# Mutating a minibinder against a PIN domain-containing protein

The target is a PIN domain-containing protein.

Target sequence: MDNRVFLDTNYFIDAIHRKPEKNILEALIGYAAYVSPISVPIYCYLFKIEVPNDNLSIQIEKFRFVDLTREILEKAVSGPTKDLEDNIQLHSAAEAECDYFLTNDEELLKMKFFGKTKIASKLSDNYS

Starting binder sequence: SNSFFAKSKEEFIEMLLEELEKDPKGKKFVEYFRKKGEPPKISLLLTLYTIVKLAQRGASYKILEKYFDEYGGDDKDVKKLFEKVFGNN

Predicted complex (target, then binder):
Amino acid sequence: MDNRVFLDTNYFIDAIHRKPEKNILEALIGYAAYVSPISVPIYCYLFKIEVPNDNLSIQIEKFRFVDLTREILEKAVSGPTKDLEDNIQLHSAAEAECDYFLTNDEELLKMKFFGKTKIASKLSDNYS
Amino acid sequence: SNSFFAKSKEEFIEMLLEELEKDPKGKKFVEYFRKKGEPPKISLLLTLYTIVKLAQRGASYKILEKYFDEYGGDDKDVKKLFEKVFGNN
Repeated sequence: MDNRVFLDTNYFIDAIHRKPEKNILEALIGYAAYVSPISVPIYCYLFKIEVPNDNLSIQIEKFRFVDLTREILEKAVSGPTKDLEDNIQLHSAAEAECDYFLTNDEELLKMKFFGKTKIASKLSDNYS
Repeated sequence: SNSFFAKSKEEFIEMLLEELEKDPKGKKFVEYFRKKGEPPKISLLLTLYTIVKLAQRGASYKILEKYFDEYGGDDKDVKKLFEKVFGNN
């Protein structure tokens, strides 16, 4: 069984846009990266990315997507937060049995855990 | 099926080199790195992976060069190889 990390939308955007000071995919070595399909249209909306788009197609192939099912949506509308997008992503991480949920959202970080999934801003405990 | 998983940095580098080697232009970079004898930076390999895929989809040299200049780092010898491999010929 591989180790699993779930990326929130902002982490996903950082990973596919690659900031000069960060190499998100290199930092995730040892883990399979999981994302919600909802992060793709959010990225496209926020950054005015037009489709069809070859670079986007290439980048999304690097991730495992957690299917956005009715069951996940039903759980997400019931919590745990006031933010439906965050709830969709938290329940998606739980569905995929992710060890970590990576985010820089301070309110999510205060939760520390969602079920067995640890909410963290980085994988610092896995220095090689 | 989920190709971007590796247990170690060494395994990840080899995975990227194997993907590059499948493409004739990508293979030229693999040959260069193996002759040089130093492992390339992972960021450079990821950049070259994307460039090869863009080229396979018909992206113009201008698009490939912009992507390399933004993400490919500052190694002048690698930039010269990029120009030779993807430039006008």

All structures and binding changes here are computed predictions, and none has been confirmed by measurement.

## Design 1

Q: What do E38D and I42T do to the binder's predicted affinity for the target?

A: They raise it, and both carry forward. Binder T42 rests against the target's E26, as I42 did, while loop position 38 makes no lasting contact either way. Elsewhere, binder F5 moves from the target's Y31 and A32 to L25 and L28. That greasier setting may suit an aromatic ring, but neither mutation can be credited alone.

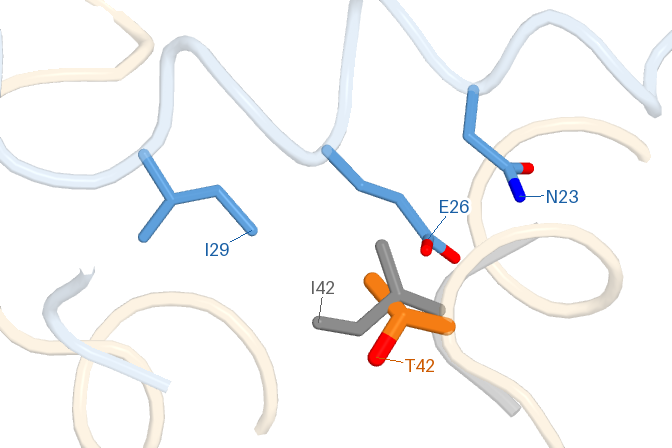
I42T near target N23, E26 and I29, with the old side chain gray, the new one orange and target residues blue. Dashes in these pictures mark polar contacts in a single prediction; the description keeps to bonds found in a majority of the models.

## Design 2

Q: Would L54F with E70Q be a gain or a loss for predicted binding?

A: A large loss, with no reliable bound structure. In the binder's third helix, L54 fits against the target's D54, N55 and I58, whereas binder E70 only grazes target P20. A rigid phenyl ring may fit poorly where leucine sat.

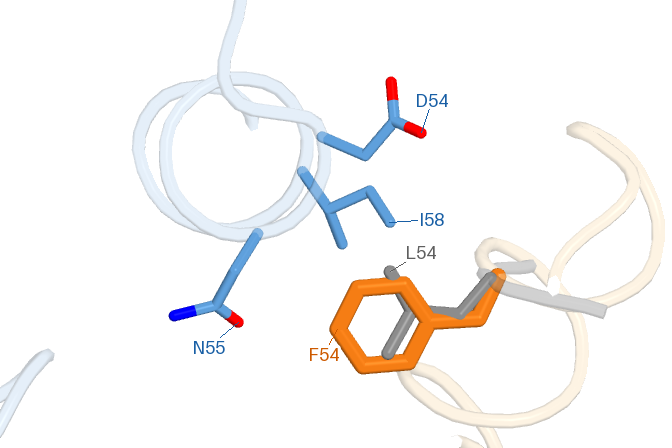
L54F beside target D54, N55 and I58.

## Design 3

Q: How does the F5S, T42H, E70I variant stack up against the best design so far?

A: Far behind in predicted binding, and the complex cannot be modelled with confidence. Binder F5, in the N-terminal loop, normally touches the target's L25, L28, I29, A33, K62 and F63. A small, polar serine cannot cover that largely nonpolar patch, a plausible cause, although the other two mutations may contribute.

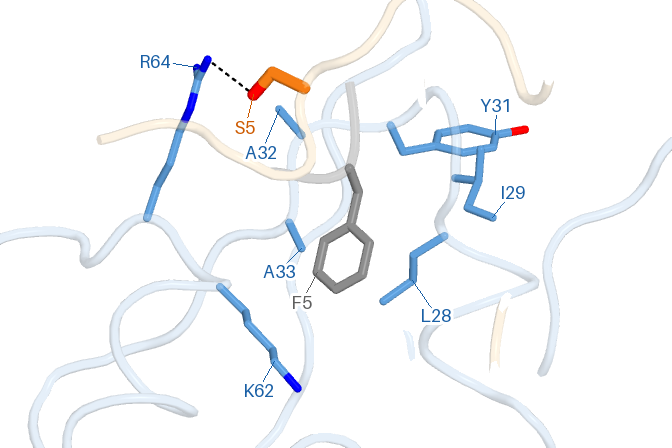
F5S among target residues including L28, I29, A33 and K62.

## Design 4

Q: What do S8T and L54D do to predicted affinity?

A: They lower it sharply, leaving no dependable binding arrangement. Binder S8 only brushes the target's I29, so position 54 is the likelier culprit. Aspartate there would remove nonpolar contact with target I58 and put a negative charge beside target D54.

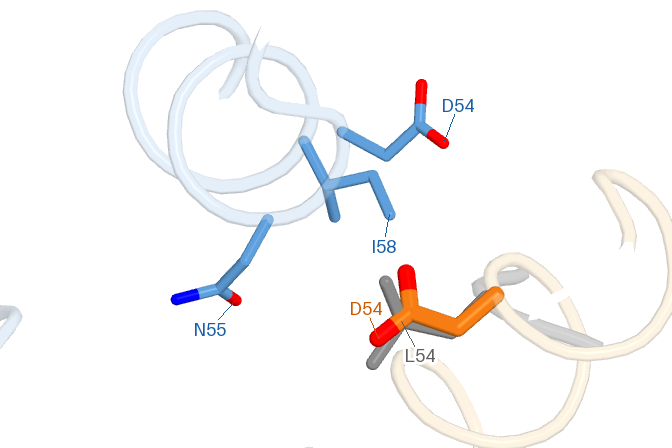
L54D laid onto the earlier design's pose, with target D54, N55 and I58.

## Design 5

Q: Would F12L with D75K be a gain or a loss for modelled binding?

A: A loss. Position 12, in the binder's first helix, still touches the target's I29, and position 75 stays off the interface. Binder K9 gains contact with I29, but binder F5 leaves target A33 and binder Y67 loses its hydrogen bond to target Q59. Leucine may fill the space less well than phenylalanine.

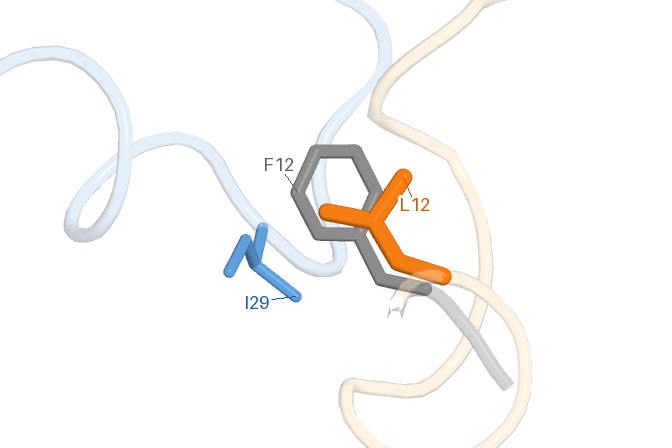
F12L next to target I29.

## Design 6

Q: How does the T42I, K76E variant compare with the best design so far?

A: It is predicted to come out ahead, and both mutations are kept. Restored to isoleucine, binder position 42 reaches the target's I29 as well as E26, a sensible nonpolar pairing. Binder position 76 has no stable target contact before or after. The opposite swap at 42 was also part of an improvement, so the contacts do not establish which residue is preferable.

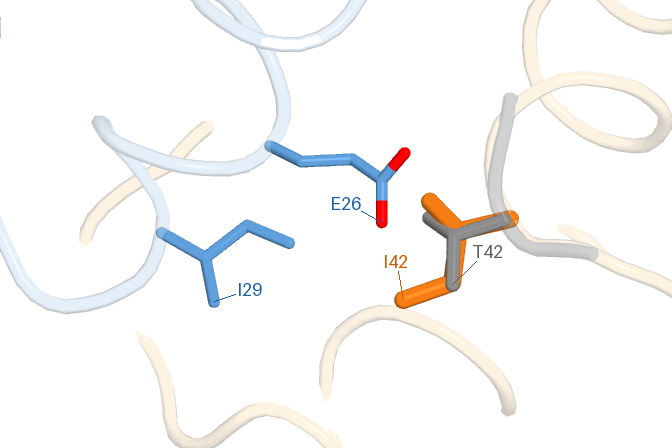
T42I with target E26 and I29.

## Design 7

Q: What do F5W, F12D and I42L do to expected affinity?

A: They lower it greatly, and no trustworthy complex emerges. All three alter nonpolar binder contacts. Tryptophan may be too large for F5's site by the target's L28 and A33, aspartate brings a charge to target I29, and leucine reshapes the contact with target E26 and I29. Their effects cannot be separated.

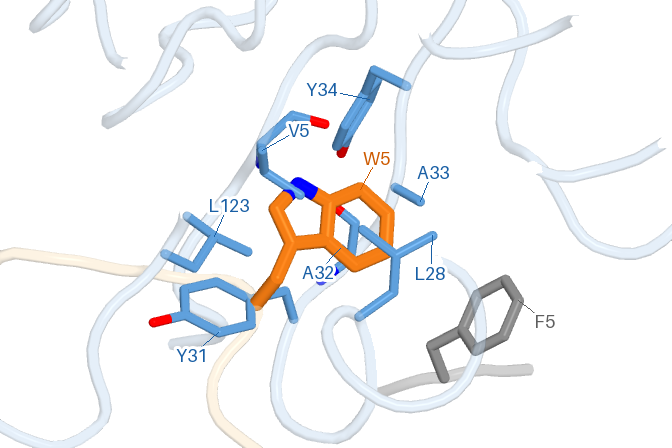
F5W laid onto the earlier design's pose, near target L28, Y31, A32 and A33.

## Design 8

Q: Would F5Y with Y71F be a gain or a loss for predicted binding?

A: A loss. Binder Y5 leaves the patch around the target's L25 and L28 for D2, Y31 and A32, perhaps because its hydroxyl is costly to bury. In the binder's fourth helix, Y71 had hydrogen-bonded to the backbone of target H17. F71 has no hydroxyl for that bond and leans on target R18.

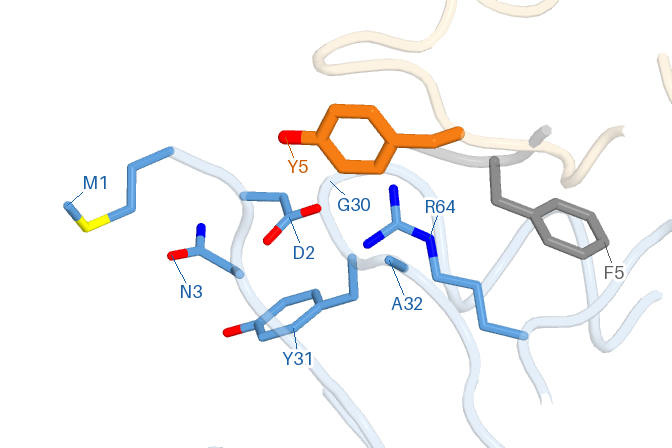
F5Y near target D2, Y31, A32 and R64.

## Design 9

Q: How does the F4Y, F5I, Y67L variant stack up against the best design so far?

A: Far behind in the prediction, which yields no credible bound structure. Binder F4 had rested on the target's K62, and binder Y67 had only skimmed target N55 and Q59. Losing the well-surrounded ring of binder F5 is a reasonable suspect, but an unproven one.

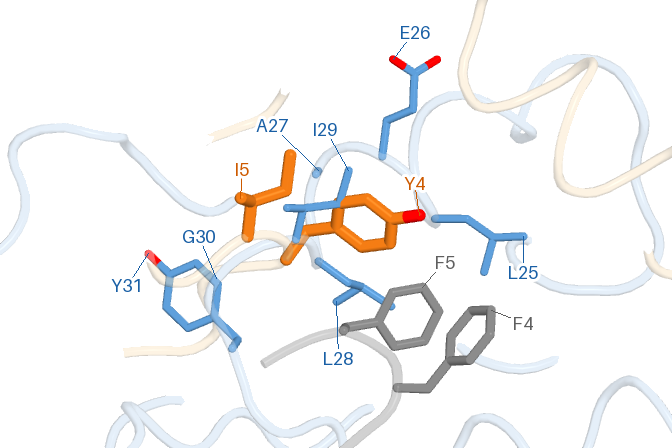
F5I and F4Y laid onto the earlier design's pose, with target residues L25 through Y31.

## Design 10

Q: What do S3A and Y67H do to computed affinity?

A: They lower it. Binder A3 touches the target's F63 and R64, where serine only grazed R64, and binder H67 trades faint contact with target N55 and Q59 for a hydrogen bond to target E21. However, the binder shifts, and its F5 slips off target L25 and L28. The new contacts apparently fail to compensate.

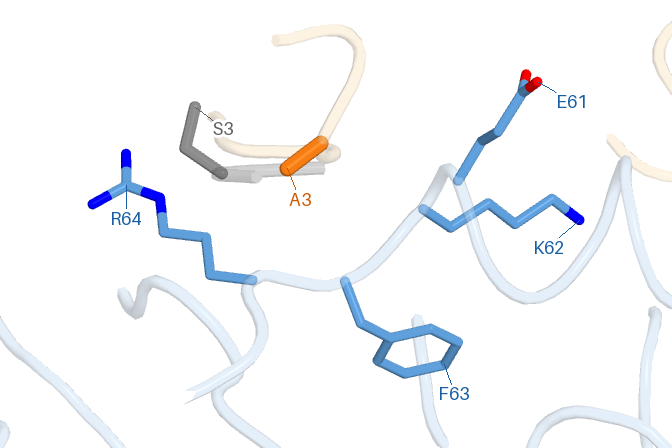
S3A with the old binder laid onto the new pose, beside target E61, K62, F63 and R64.

## Design 11

Q: Would K7W with Y49V be a gain or a loss for predicted binding?

A: Neither one, so the best design so far stays. Binder position 7 hydrogen-bonds to the target's G30 backbone to backbone, which tryptophan can do just as lysine does. Binder V49 gives up tyrosine's contact with target K62. That contact seems dispensable, unless the two mutations offset each other.

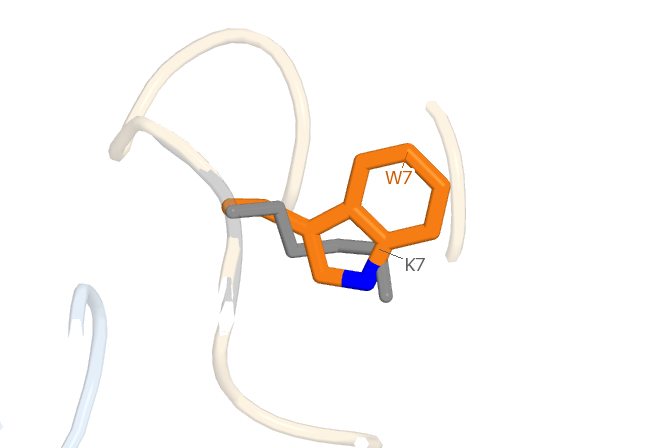
K7W, with no target residue close enough to be drawn.

## Design 12

Q: How does the L46A, Y49I, G72P variant compare with the best design so far?

A: Its predicted binding falls far behind. Binder I49 loses the target's K62, but design 11 tolerated that. Binder position 46 touches target L25 only lightly before and after, and binder P72 loses a faint contact with target K22. These small changes do not explain the drop. Alanine might leave a cavity, or proline might strain the loop.

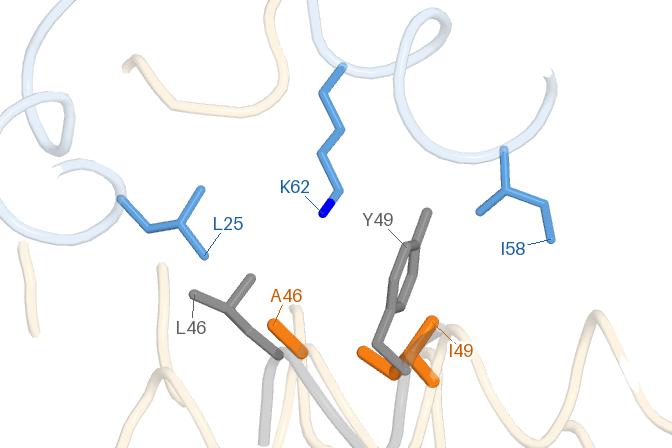
L46A and Y49I with target L25, I58 and K62.

## Design 13

Q: What do F5I and Y71L do to predicted affinity?

A: They lower it steeply, and the binder changes position. Binder I5 touches only the target's A32, abandoning the site around L25, L28 and A33. Binder L71 lies against target P20 and loses the hydrogen bond to target H17. As in design 8, both positions lose their original contacts, so either could be responsible.

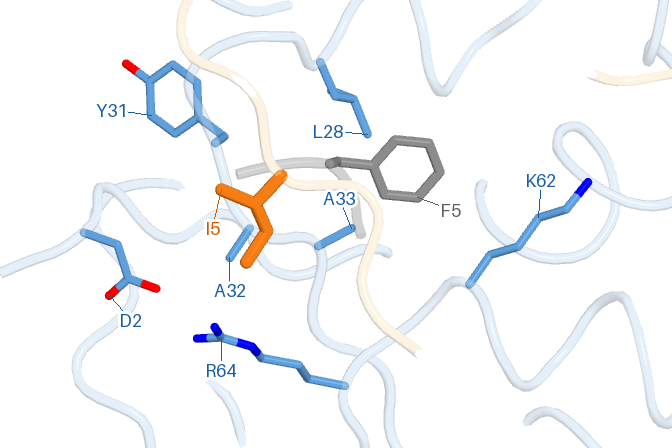
F5I near target L28, Y31, A32 and A33.

## Design 14

Q: Would F5M, I42L and L46E together be a gain or a loss for modelled binding?

A: A large loss. Binder M5 moves to the target's A32 and R64, while binder F4 takes over contact with target L25, L28 and A33. Binder L42 keeps target E26 but loses I29, and binder E46 brings a charge against the nonpolar target L25. Refilling F5's site with a neighboring ring appears insufficient here.

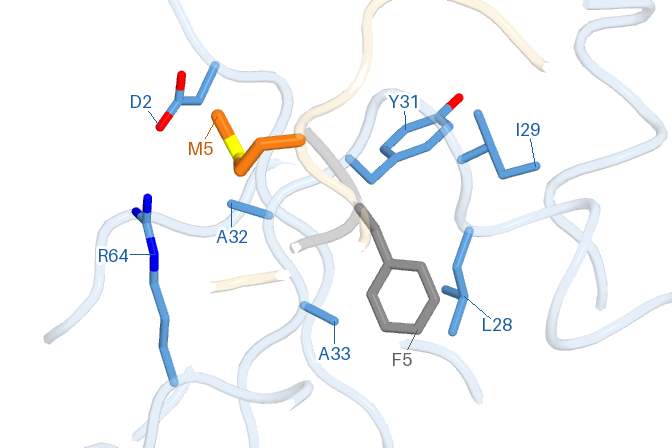
F5M near target L28, A32, A33 and R64.

## Design 15

Q: How does the E14K, T50D, F68Y variant stack up against the best design so far?

A: Ahead of it in predicted binding, so all three carry forward. In the binder's third helix, D50 keeps threonine's hydrogen bond to the target's Q59, adds contact with I58 and forms a salt bridge with K62. Binder positions 14 and 68 have no lasting target contact before or after. The new charge pair is the most direct explanation, though T50D is never tested alone and the binder's N-terminal contacts also rearrange.

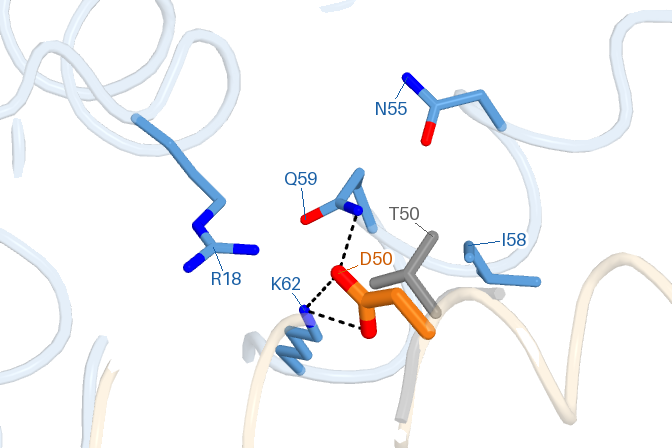
T50D among target R18, N55, I58, Q59 and K62.

## Design 16

Q: What do F12N and L46I do to expected affinity?

A: They lower it substantially. Binder N12 still touches the target's I29, but a polar amide is a poor partner for isoleucine. Binder L46 had reached target R18 and L25, whereas I46 retains only L25. Both changes plausibly loosen the fit, even though binder F5 gains contacts.

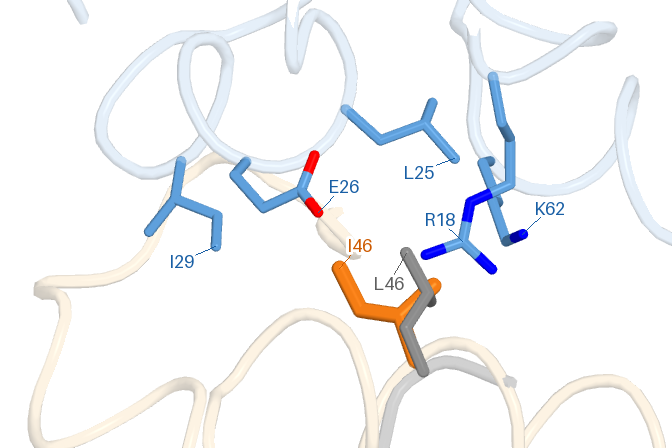
L46I with target R18, L25, E26, I29 and K62.

## Design 17

Q: Would F5T with L46W be a gain or a loss for predicted binding?

A: A heavy loss. Binder T5 merely brushes the target's Y31 and R64, giving up L25, L28, A33 and K62. Binder W46 spreads across target L25, E26 and I29 but loses R18. Extra bulk at 46 does not seem to make up for the missing ring at 5.

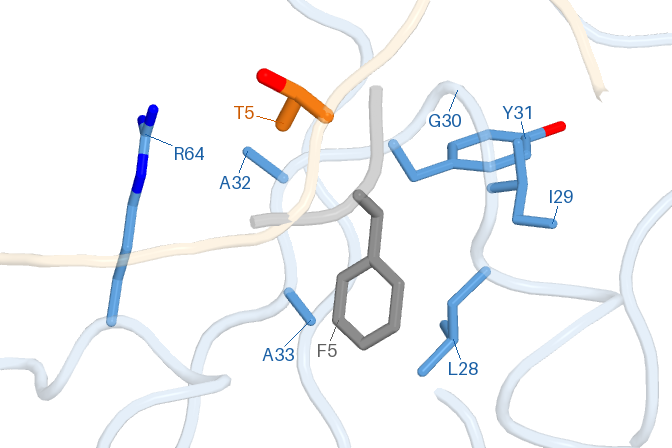
F5T near target L28, Y31, A33 and R64.

## Design 18

Q: How does the T47W, D50H variant compare with the best design so far?

A: It is predicted to trail far behind. Binder W47 loses threonine's hydrogen bond to the target's R18 and finds no stable replacement, and binder S43 and Y67 lose their bonds to R18 too. Binder H50 hydrogen-bonds to target N55 and touches I58 and Q59, but the salt bridge with K62 is gone. Disrupting both polar sites probably explains the drop.

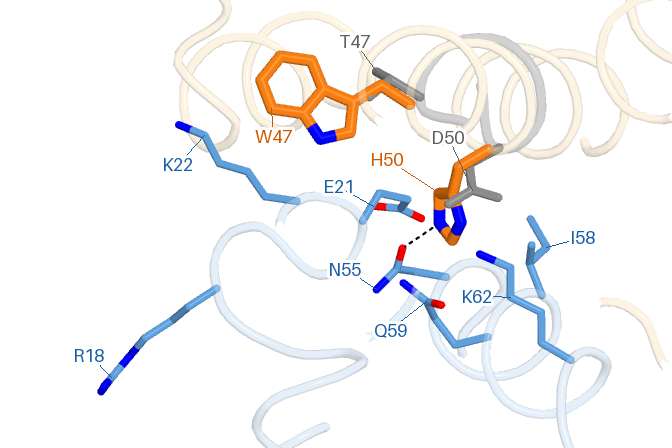
D50H and T47W with target R18, N55, I58, Q59 and K62.

## The best design and what the target wants

Design 15 is the best overall, with a confidently modelled interface and predicted binding far better than the start. It carries E14K, E38D, T50D, F68Y and K76E, with position 42 back to isoleucine.

Final binder sequence: SNSFFAKSKEEFIKMLLEELEKDPKGKKFVEYFRKKGDPPKISLLLTLYDIVKLAQRGASYKILEKYYDEYGGDDEDVKKLFEKVFGNN

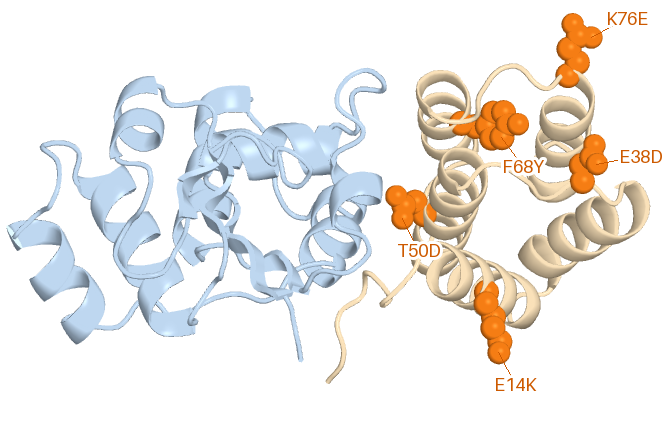
The whole final complex, with the target pale blue, the binder pale orange and side chains that differ from the start as orange spheres.

Every design changes several residues at once, so preferences at single positions are inferences. The predictions favor phenylalanine at binder position 5, against the target's L25, L28, A33 and K62. Every variant replacing it fares worse, even with another aromatic residue. They also favor binder F12 against target I29, and leucine at binder positions 46 and 54, against target L25 and I58 respectively. Binder position 42, beside target E26, accepts isoleucine or threonine.

Among polar contacts, the predictions favor aspartate at binder position 50, paired with the target's Q59 and K62. They support keeping binder T47 and Y67 to hydrogen-bond with target R18, and binder Y71 to reach the backbone of target H17. Binder R57 forms a salt bridge with target D54 but is never varied. Binder positions 7 and 49 appear more forgiving.

The changes to avoid, on these predictions, are charged or polar side chains at binder positions 5, 12, 46 and 54, extra bulk at 46, 47 and 54, and anything that draws F5 away from its nonpolar patch.